# Mutating a nanobody against a Streptomyces phosphopantetheine-binding protein

The target was a phosphopantetheine-binding protein from Streptomyces gilvifuscus, possibly just one domain of the full protein.

Target sequence: VFDSADAATQPGTEAEQLIADIWSEVLDLPGLDIHTNFFALGGHSLLATRIVSRLRAALNTDIPLALIFDNPTIHTMAIALEELLLETVAEPTAADGASIERTPS

Its site was mostly helical, with hydrophobic residues such as Phe39, Leu65 and Phe69 alongside the polar Ser45 and the charged Arg56 and Asp70. The binder was a nanobody, numbered here sequentially along the chain, as is the target.

Starting nanobody: QVQLVESGGGLVQAGGSLRLSCAASGNLSDLYLVGWYRQTPGSQRELVATIVMRKNKDAGNTNYVDSVKGRFTISGDNAKNTVYLQMSSLKPEDTAVYYCNLNEVDEEEFSVEEYWGQGTQVTVSS

Modelled complex:
């Protein structure tokens, strides 16, 4: 059972790690807790814009500024990012399942 | 061109309550973040709480720093472009100047415009 998450909780997913790296670089702060609010860390609007800009460049995806404002922790931002990327990648390709030859058993 | 007017500060006994208001004037974008910050002399301004405001939706996500969680509630009234901070169970360490901060998000220009209020004093006597 997870006993304590109130110590500096490290990134656990690829999305969390990417976001943590960008936040650390932009905020000039190492070892960020994934549950700490961006604005409580000394973040402000210009730094938020820089974070989203870097994220857009890293993923070549049109990520909205709203992402960090709606989800101001690494953890919540990662969840929102994954959902956004899933919608982009998972857009329906009508024949995806039908185009692969399946061997009947 | 957004102007912020804070009100509701004052002197209150420990254990008491106050409600701060932050009224935004001007034509706001569809998305903005309002934060309350506080500052004591000799210290940096610190975050208290935030709320995401959207014209087409009810009150959005709220966040609080640990020291006020459970005692303070941030809320918004989109019709009045006003954000409130309900402060309850006040303690002497809550004494500070409280500032309203607004970040107006413009997705089309990929920009954020930041505004600050003048500050309102909250004093909690023991």
């Amino acid at each position: 059972v997870f006993d304590s998450a109130d110590a500096a909780t490290q990134p656990g997913t690829e999305a969390e790690q990417l976001i943590a790296d960008i936040w650390s670089e932009v905020l000039d702060l190492p070892g960020l807790d994934i549950h700490t609010n961006f604005f409580a860390l000394g973040g402000h609007s210009l730094l938020a814009t820089r974070i989203v800009s870097r994220l857009r460049a890293a993923l070549n995806t049109d990520i909205p500024l709203a992402l960090i404002f709606d989800n101001p922790t690494i953890h919540t931002m990662a969840i929102a990012l994954e959902e956004l990327l899933l919608e982009t990648v998972a857009e329906p390709t009508a024949a995806d399942g039908a185009s692969i030859e399946r061997t009947p058993s | 061109q957004v102007q912020l007017v804070e009100s509701g500060g004052g002197l209150v006994q420990a254990g008491g309550s106050l409600r701060l208001s932050c009224a935004a004037s001007g034509n706001l974008s569809d998305l903005y973040l309002v934060g309350w910050y506080r500052q004591t002399p000799g210290s940096q301004r610190e975050l208290v709480a935030t709320i995401v405001m959207r014209k087409n939706k009810d009150a959005g996500n709220t966040n609080y720093v640990d020291s006020v969680k459970g005692r303070f509630t941030i809320s918004g009234d989109n019709a009045k472009n006003t954000v409130y901070l309900q402060m309850s169970s006040l303690k002497p360490e809550d004494t500070a100047v409280y500032y309203c901060n607004l970040n107006e998000v413009d997705e089309e220009e990929f920009s954020v415009e930041e505004y600050w209020g003048q500050g309102t004093q909250v004093t909690v006597s023991s």

Each design was made from the best one so far, the baseline, and compared with it. All structures and binding effects below were predicted by computer, not measured in a laboratory.

## R54G

In CDR2 of the nanobody, Arg54 formed a salt bridge with the target's Asp70. Replacing it with glycine was predicted to be neutral. Gly54 made no lasting contact, so the bridge appeared dispensable, perhaps because water competes well for exposed charges. The baseline stayed unchanged.

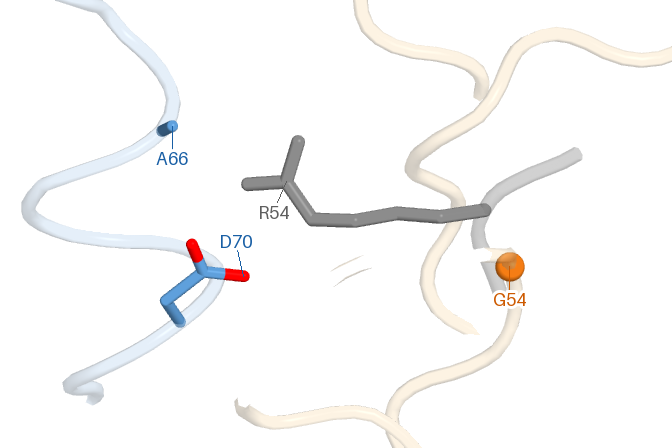
R54G near the target's Ala66 and Asp70, with the old side chain in gray, the new one in orange and target residues in blue. Dashes in these pictures mark polar contacts in a single prediction; some don't hold up in repeat predictions, and the text doesn't count them.

## L33Q/E107V

Leu33 in CDR1 rested against the target's Phe39 and Phe69. Glu107 in CDR3 touched target Pro64 and Leu65 and hydrogen-bonded to the backbone of Leu65 and Ala66.

The double mutant was a far poorer predicted binder, with no reliable binding pose, and was dropped. Valine cannot make glutamate's side-chain hydrogen bonds, and glutamine is more polar than leucine, so either mutation could have been responsible.

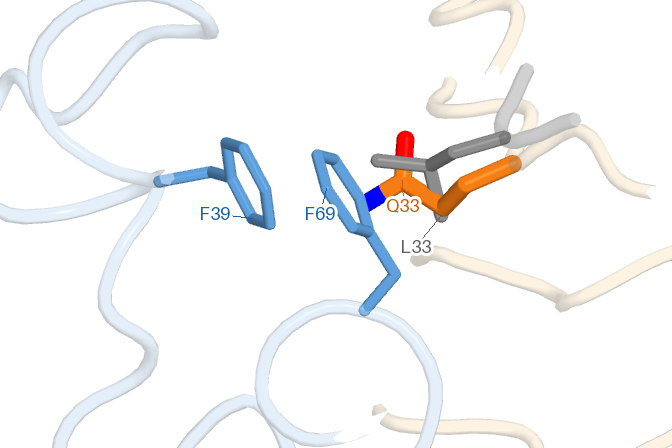
L33Q beside the target's Phe39 and Phe69.

## N103D

Asn103 in CDR3 lay against target Phe69. Swapping its amide for an acid left predicted binding about the same. Asp103 touched and hydrogen-bonded to target Ser45 instead, apparently trading one contact for another of similar value. It was not kept.

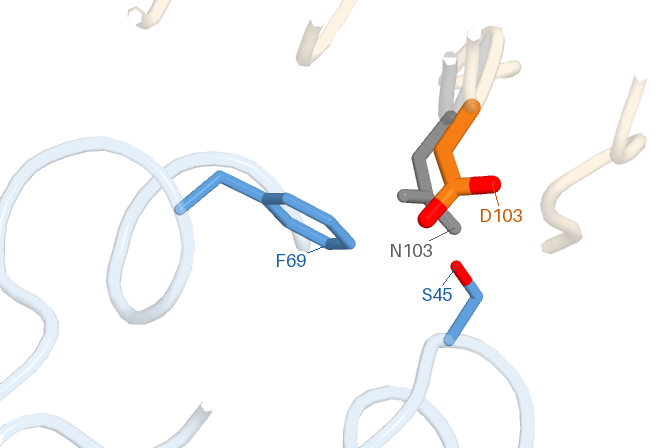
N103D with the target's Ser45 and Phe69.

## L31G/R54W

This design changed Leu31 in CDR1, which touched target Ala66, along with Arg54, the partner of target Asp70. It was expected to be a weaker binder and was discarded.

Gly31 lost contact, while Trp54 leaned on Ala66. Because losing the salt bridge had been tolerated, the cost may have come from removing the leucine or accommodating the bulky tryptophan.

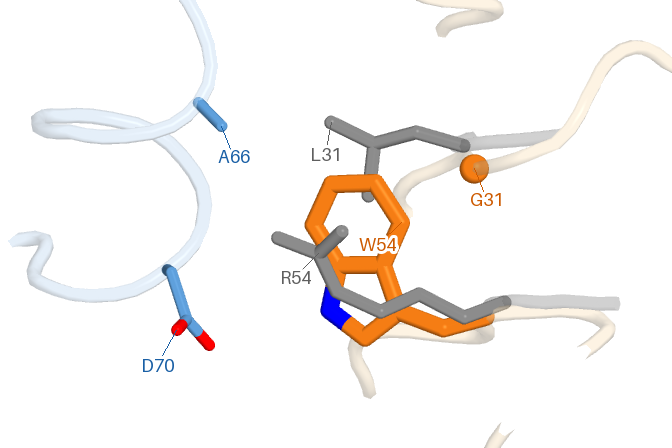
R54W and L31G around the target's Ala66 and Asp70.

## K57R/N103V

Lys57 in CDR2 had no persistent contact with the target, while Asn103 touched target Phe69. Together, the mutations were predicted to improve binding, and both entered the baseline.

Arg57 also stayed off the target, but Val103 touched both Ser45 and Phe69. A small hydrophobic side chain plausibly suited the aromatic ring, although neither mutation was tested alone.

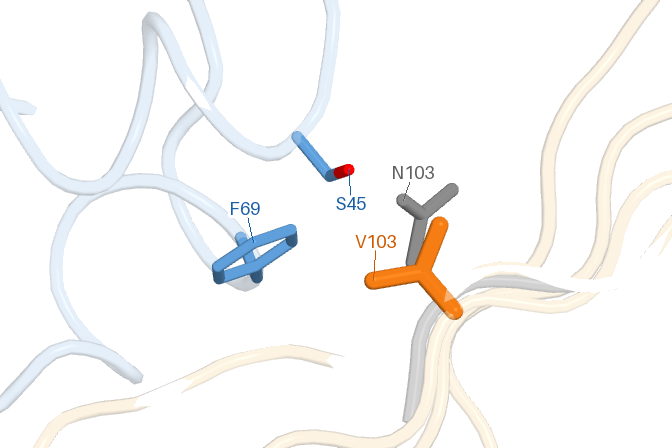
N103V next to the target's Ser45 and Phe69.

## V105I

Val105 in CDR3 sat against the target's Leu65 and Phe69. Lengthening it to isoleucine was predicted to be beneficial, and this became the baseline.

Ile105 kept both partners, probably filling the hydrophobic space better while preserving valine's branch at the beta carbon. Elsewhere, the nanobody's Asn63 reached target Pro72, and its Glu114 gained a hydrogen bond to target Ser45.

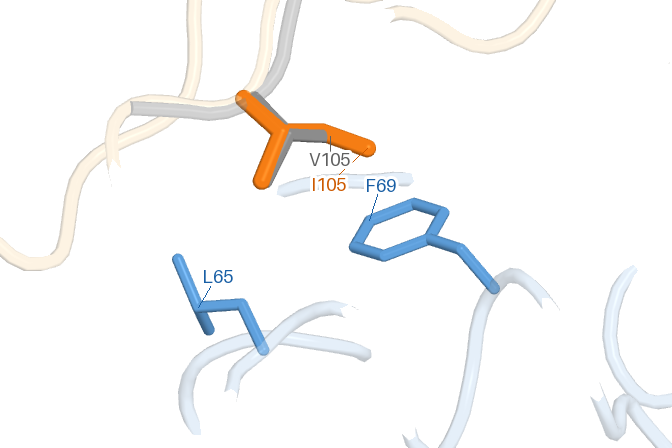
V105I against the target's Leu65 and Phe69.

## R54L/I105R

Here leucine replaced Arg54, which paired with target Asp70, and arginine replaced Ile105, which contacted target Leu65 and Phe69. The combination was predicted to impair binding severely and was rejected.

No dependable pose emerged. Putting a charge against two hydrophobic residues seemed the likelier cause, since Arg54 had been expendable earlier, but a contribution from Leu54 could not be excluded.

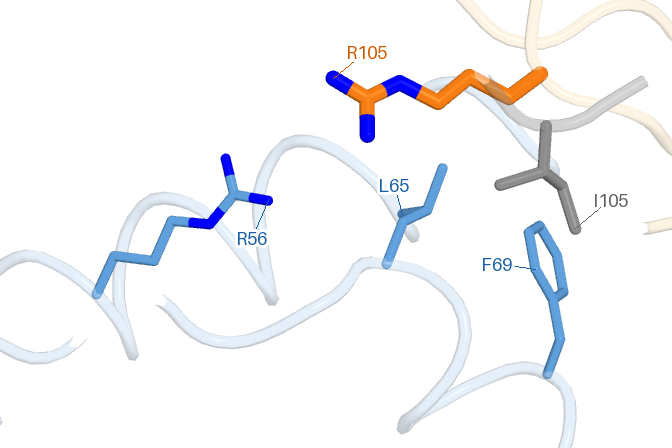
I105R with the target's Arg56, Leu65 and Phe69.

## L33V

The nanobody's Leu33 spanned target Phe39 and Phe69. Shortening it to valine was predicted to be neutral. Val33 retained Phe69 but no longer reached Phe39, suggesting that leucine gained little from that ring. The baseline kept Leu33.

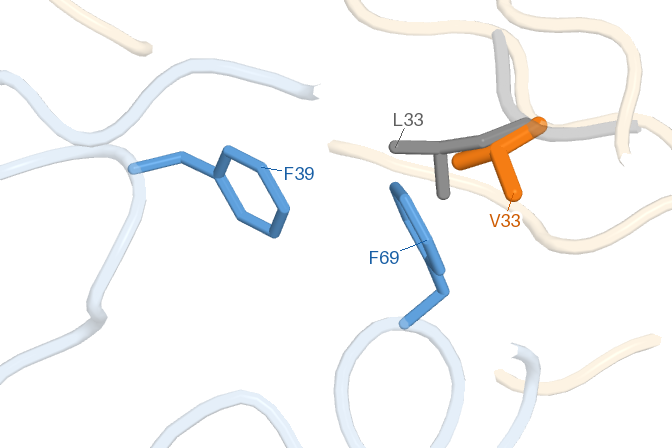
L33V near the target's Phe39 and Phe69.

## V52Q/R54E

Both CDR2 residues faced target Asp70: the nanobody's Val52 touched it, and Arg54 paired with its charge. This design was expected to be a much weaker binder and was set aside.

It had no convincing pose. Glu54 may have repelled Asp70, which would be harsher than merely deleting a salt bridge, or the longer, polar Gln52 may have fitted poorly.

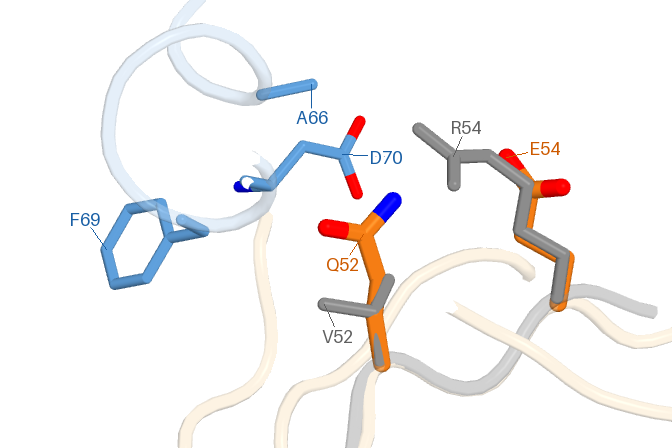
V52Q and R54E, laid onto the earlier design's pose, with the target's Ala66, Phe69 and Asp70.

## E107R/F110Y

In CDR3, Glu107 hydrogen-bonded to the backbone of target Leu65 and Ala66, while Phe110 nestled among target Val52, Ser53, Arg56 and Leu65. Mutating both was predicted to be strongly deleterious, so neither change was kept.

The model found no trustworthy pose. Arginine cannot replace a carboxylate as an acceptor for backbone NH groups, and tyrosine's hydroxyl may have crowded the site. Their effects could not be separated.

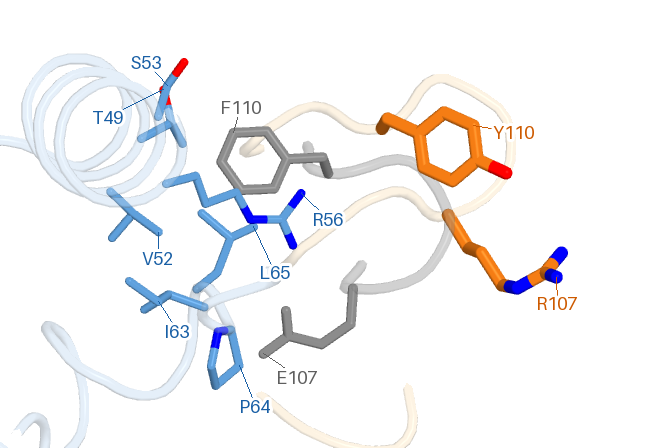
F110Y and E107R, laid onto the earlier design's pose, with target residues including Arg56, Pro64 and Leu65.

## I105L

The nanobody's Ile105, in contact with target Leu65 and Phe69, became its isomer leucine. The result was a far poorer predicted binder, and isoleucine stayed.

Leu105 touched both residues and added target Ala66, but the nanobody's Glu114 lost its hydrogen bond to target Ser45. With size and hydrophobicity essentially unchanged, shape was the likely issue: leucine branches one carbon farther from the backbone.

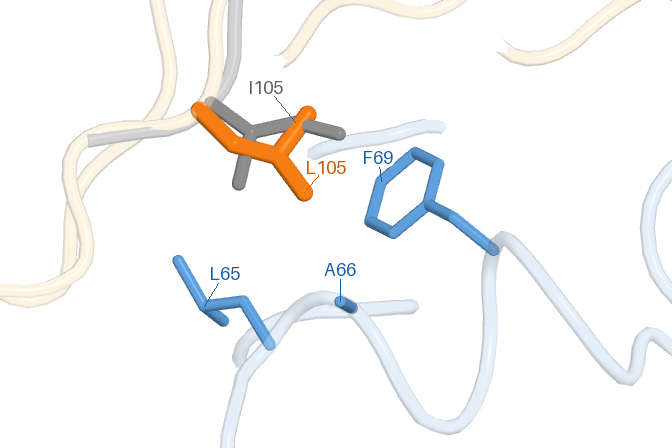
I105L with the target's Leu65, Ala66 and Phe69.

## I105L/F110W

This design combined leucine at 105, where isoleucine met target Leu65 and Phe69, with tryptophan at 110, where phenylalanine met target Val52, Ser53, Arg56 and Leu65. It was predicted to impair binding greatly and was not adopted.

Leu105 again added Ala66, and Trp110 kept the same neighbors, now hydrogen-bonding to Ser53. The nanobody's Asn63 and Glu114 lost their contacts with target Pro72 and Ser45. I105L alone had been very costly, so tryptophan's own effect was unclear, beyond failing to rescue it.

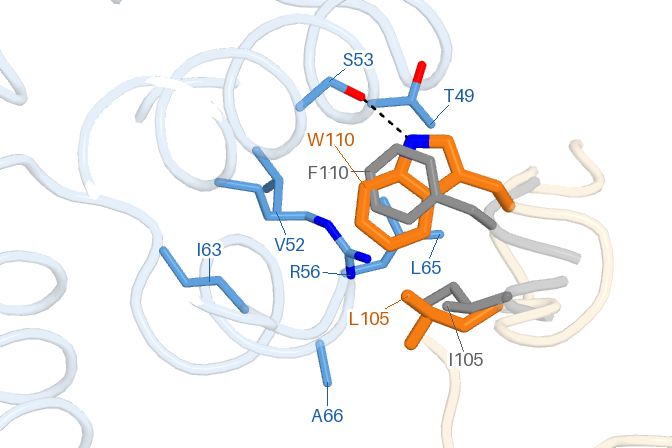
F110W and I105L among target residues including Val52, Ser53, Arg56, Leu65 and Ala66.

## F110I

The nanobody's Phe110, surrounded by target Val52, Ser53, Arg56 and Leu65, was next changed alone. The isoleucine variant was expected to be a much weaker binder and was dropped.

Ile110 held on to Arg56 and Leu65 but missed Val52 and Ser53, and the bond from nanobody Glu114 to target Ser45 disappeared. A smaller, branched side chain probably could not cover the surface that the flat ring had.

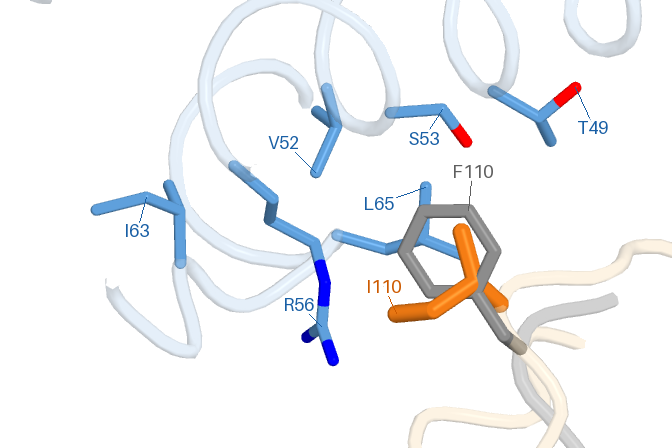
F110I among target residues including Val52, Ser53, Arg56 and Leu65.

## L33H

Histidine replaced the nanobody's Leu33, which lay against target Phe39 and Phe69. This design was a better predicted binder and became the baseline.

His33 contacted both rings, and the nanobody's Val52 now reached Phe69 too. Since leucine and valine had performed alike, the gain may have reflected an aromatic side chain's fit against the phenylalanines.

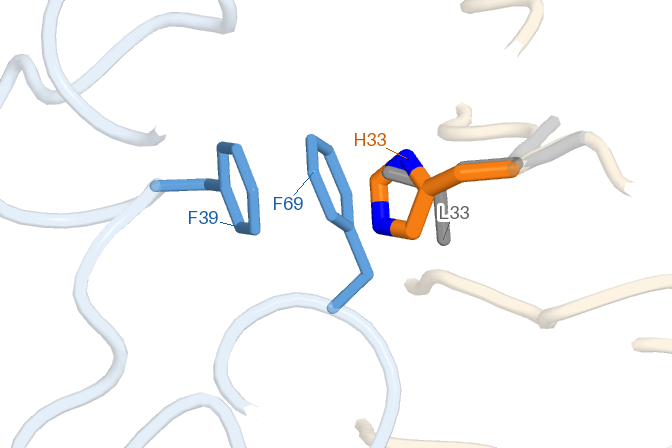
L33H against the target's Phe39 and Phe69.

## I105P

Proline took the place of Ile105, the CDR3 residue touching target Leu65 and Phe69. The mutation was predicted to be highly deleterious and was discarded.

Pro105 kept those partners, but the interface shifted. The nanobody's Leu31 picked up target Ala66, Phe69 and Asp70, while its Leu47 lost target Asn37 and Phe39 and its Val52 lost Phe69. Proline's constrained backbone may have reshaped CDR3 and tilted the binder.

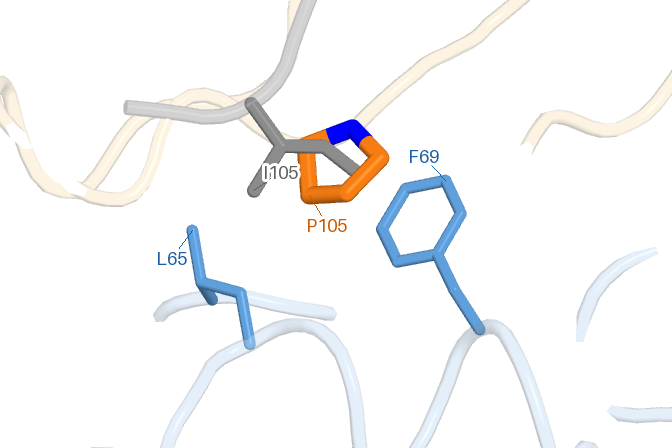
I105P beside the target's Leu65 and Phe69.

## H33Q/I105T

Both mutated residues bordered target Phe69, with His33 also touching target Phe39 and Ile105 touching target Leu65. The pair was predicted to impair binding sharply, leaving the baseline in place.

Gln33 and Thr105 kept the same partners. Nanobody Phe110 gained target Thr49, but nanobody Val112 lost it, and nanobody Val52 left Phe69. These shifts explained little. Losing histidine's ring or placing threonine's hydroxyl against a hydrophobic surface could each have hurt.

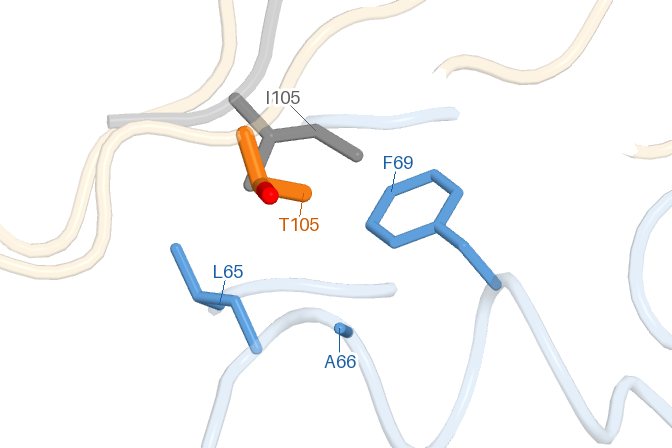
I105T with the target's Leu65, Ala66 and Phe69.

## The best design and what the target wants

The best design carried L33H/K57R/N103V/V105I. It was a far better predicted binder than the starting nanobody, with a confidently modelled interface.

Final nanobody: QVQLVESGGGLVQAGGSLRLSCAASGNLSDLYHVGWYRQTPGSQRELVATIVMRKNRDAGNTNYVDSVKGRFTISGDNAKNTVYLQMSSLKPEDTAVYYCNLVEIDEEEFSVEEYWGQGTQVTVSS

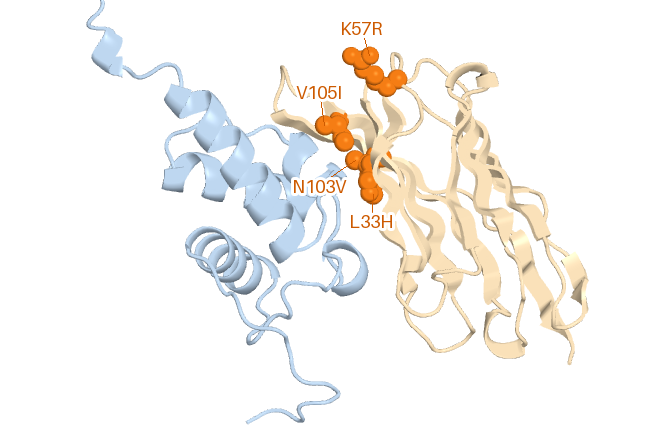
The final complex, with the target in pale blue, the nanobody in pale orange and side chains that differ from the start as orange spheres.

The predictions favored a close fit around target Phe69 and Leu65. Nanobody position 105 preferred a beta-branched hydrophobic side chain, isoleucine above valine. Position 110 preferred phenylalanine against the target's Val52, Ser53, Arg56 and Leu65. Histidine did best at 33, and valine looked suitable at 103, though it arrived together with Arg57.

Glu107 seemed worth keeping for its bonds to the target backbone, although it was never mutated alone. The untested nanobody residues Leu47, Asn61, Asn63, Val112 and Glu114 completed the interface, with Val52 alongside. Arg54's salt bridge was optional.

The predictions argued most directly against leucine or proline at 105 and isoleucine at 110. Evidence from double mutants also cautioned against polar or charged residues at 105, glutamine at 33 and an acid facing target Asp70. Throughout, side-chain shape appeared to matter more than simply adding a contact.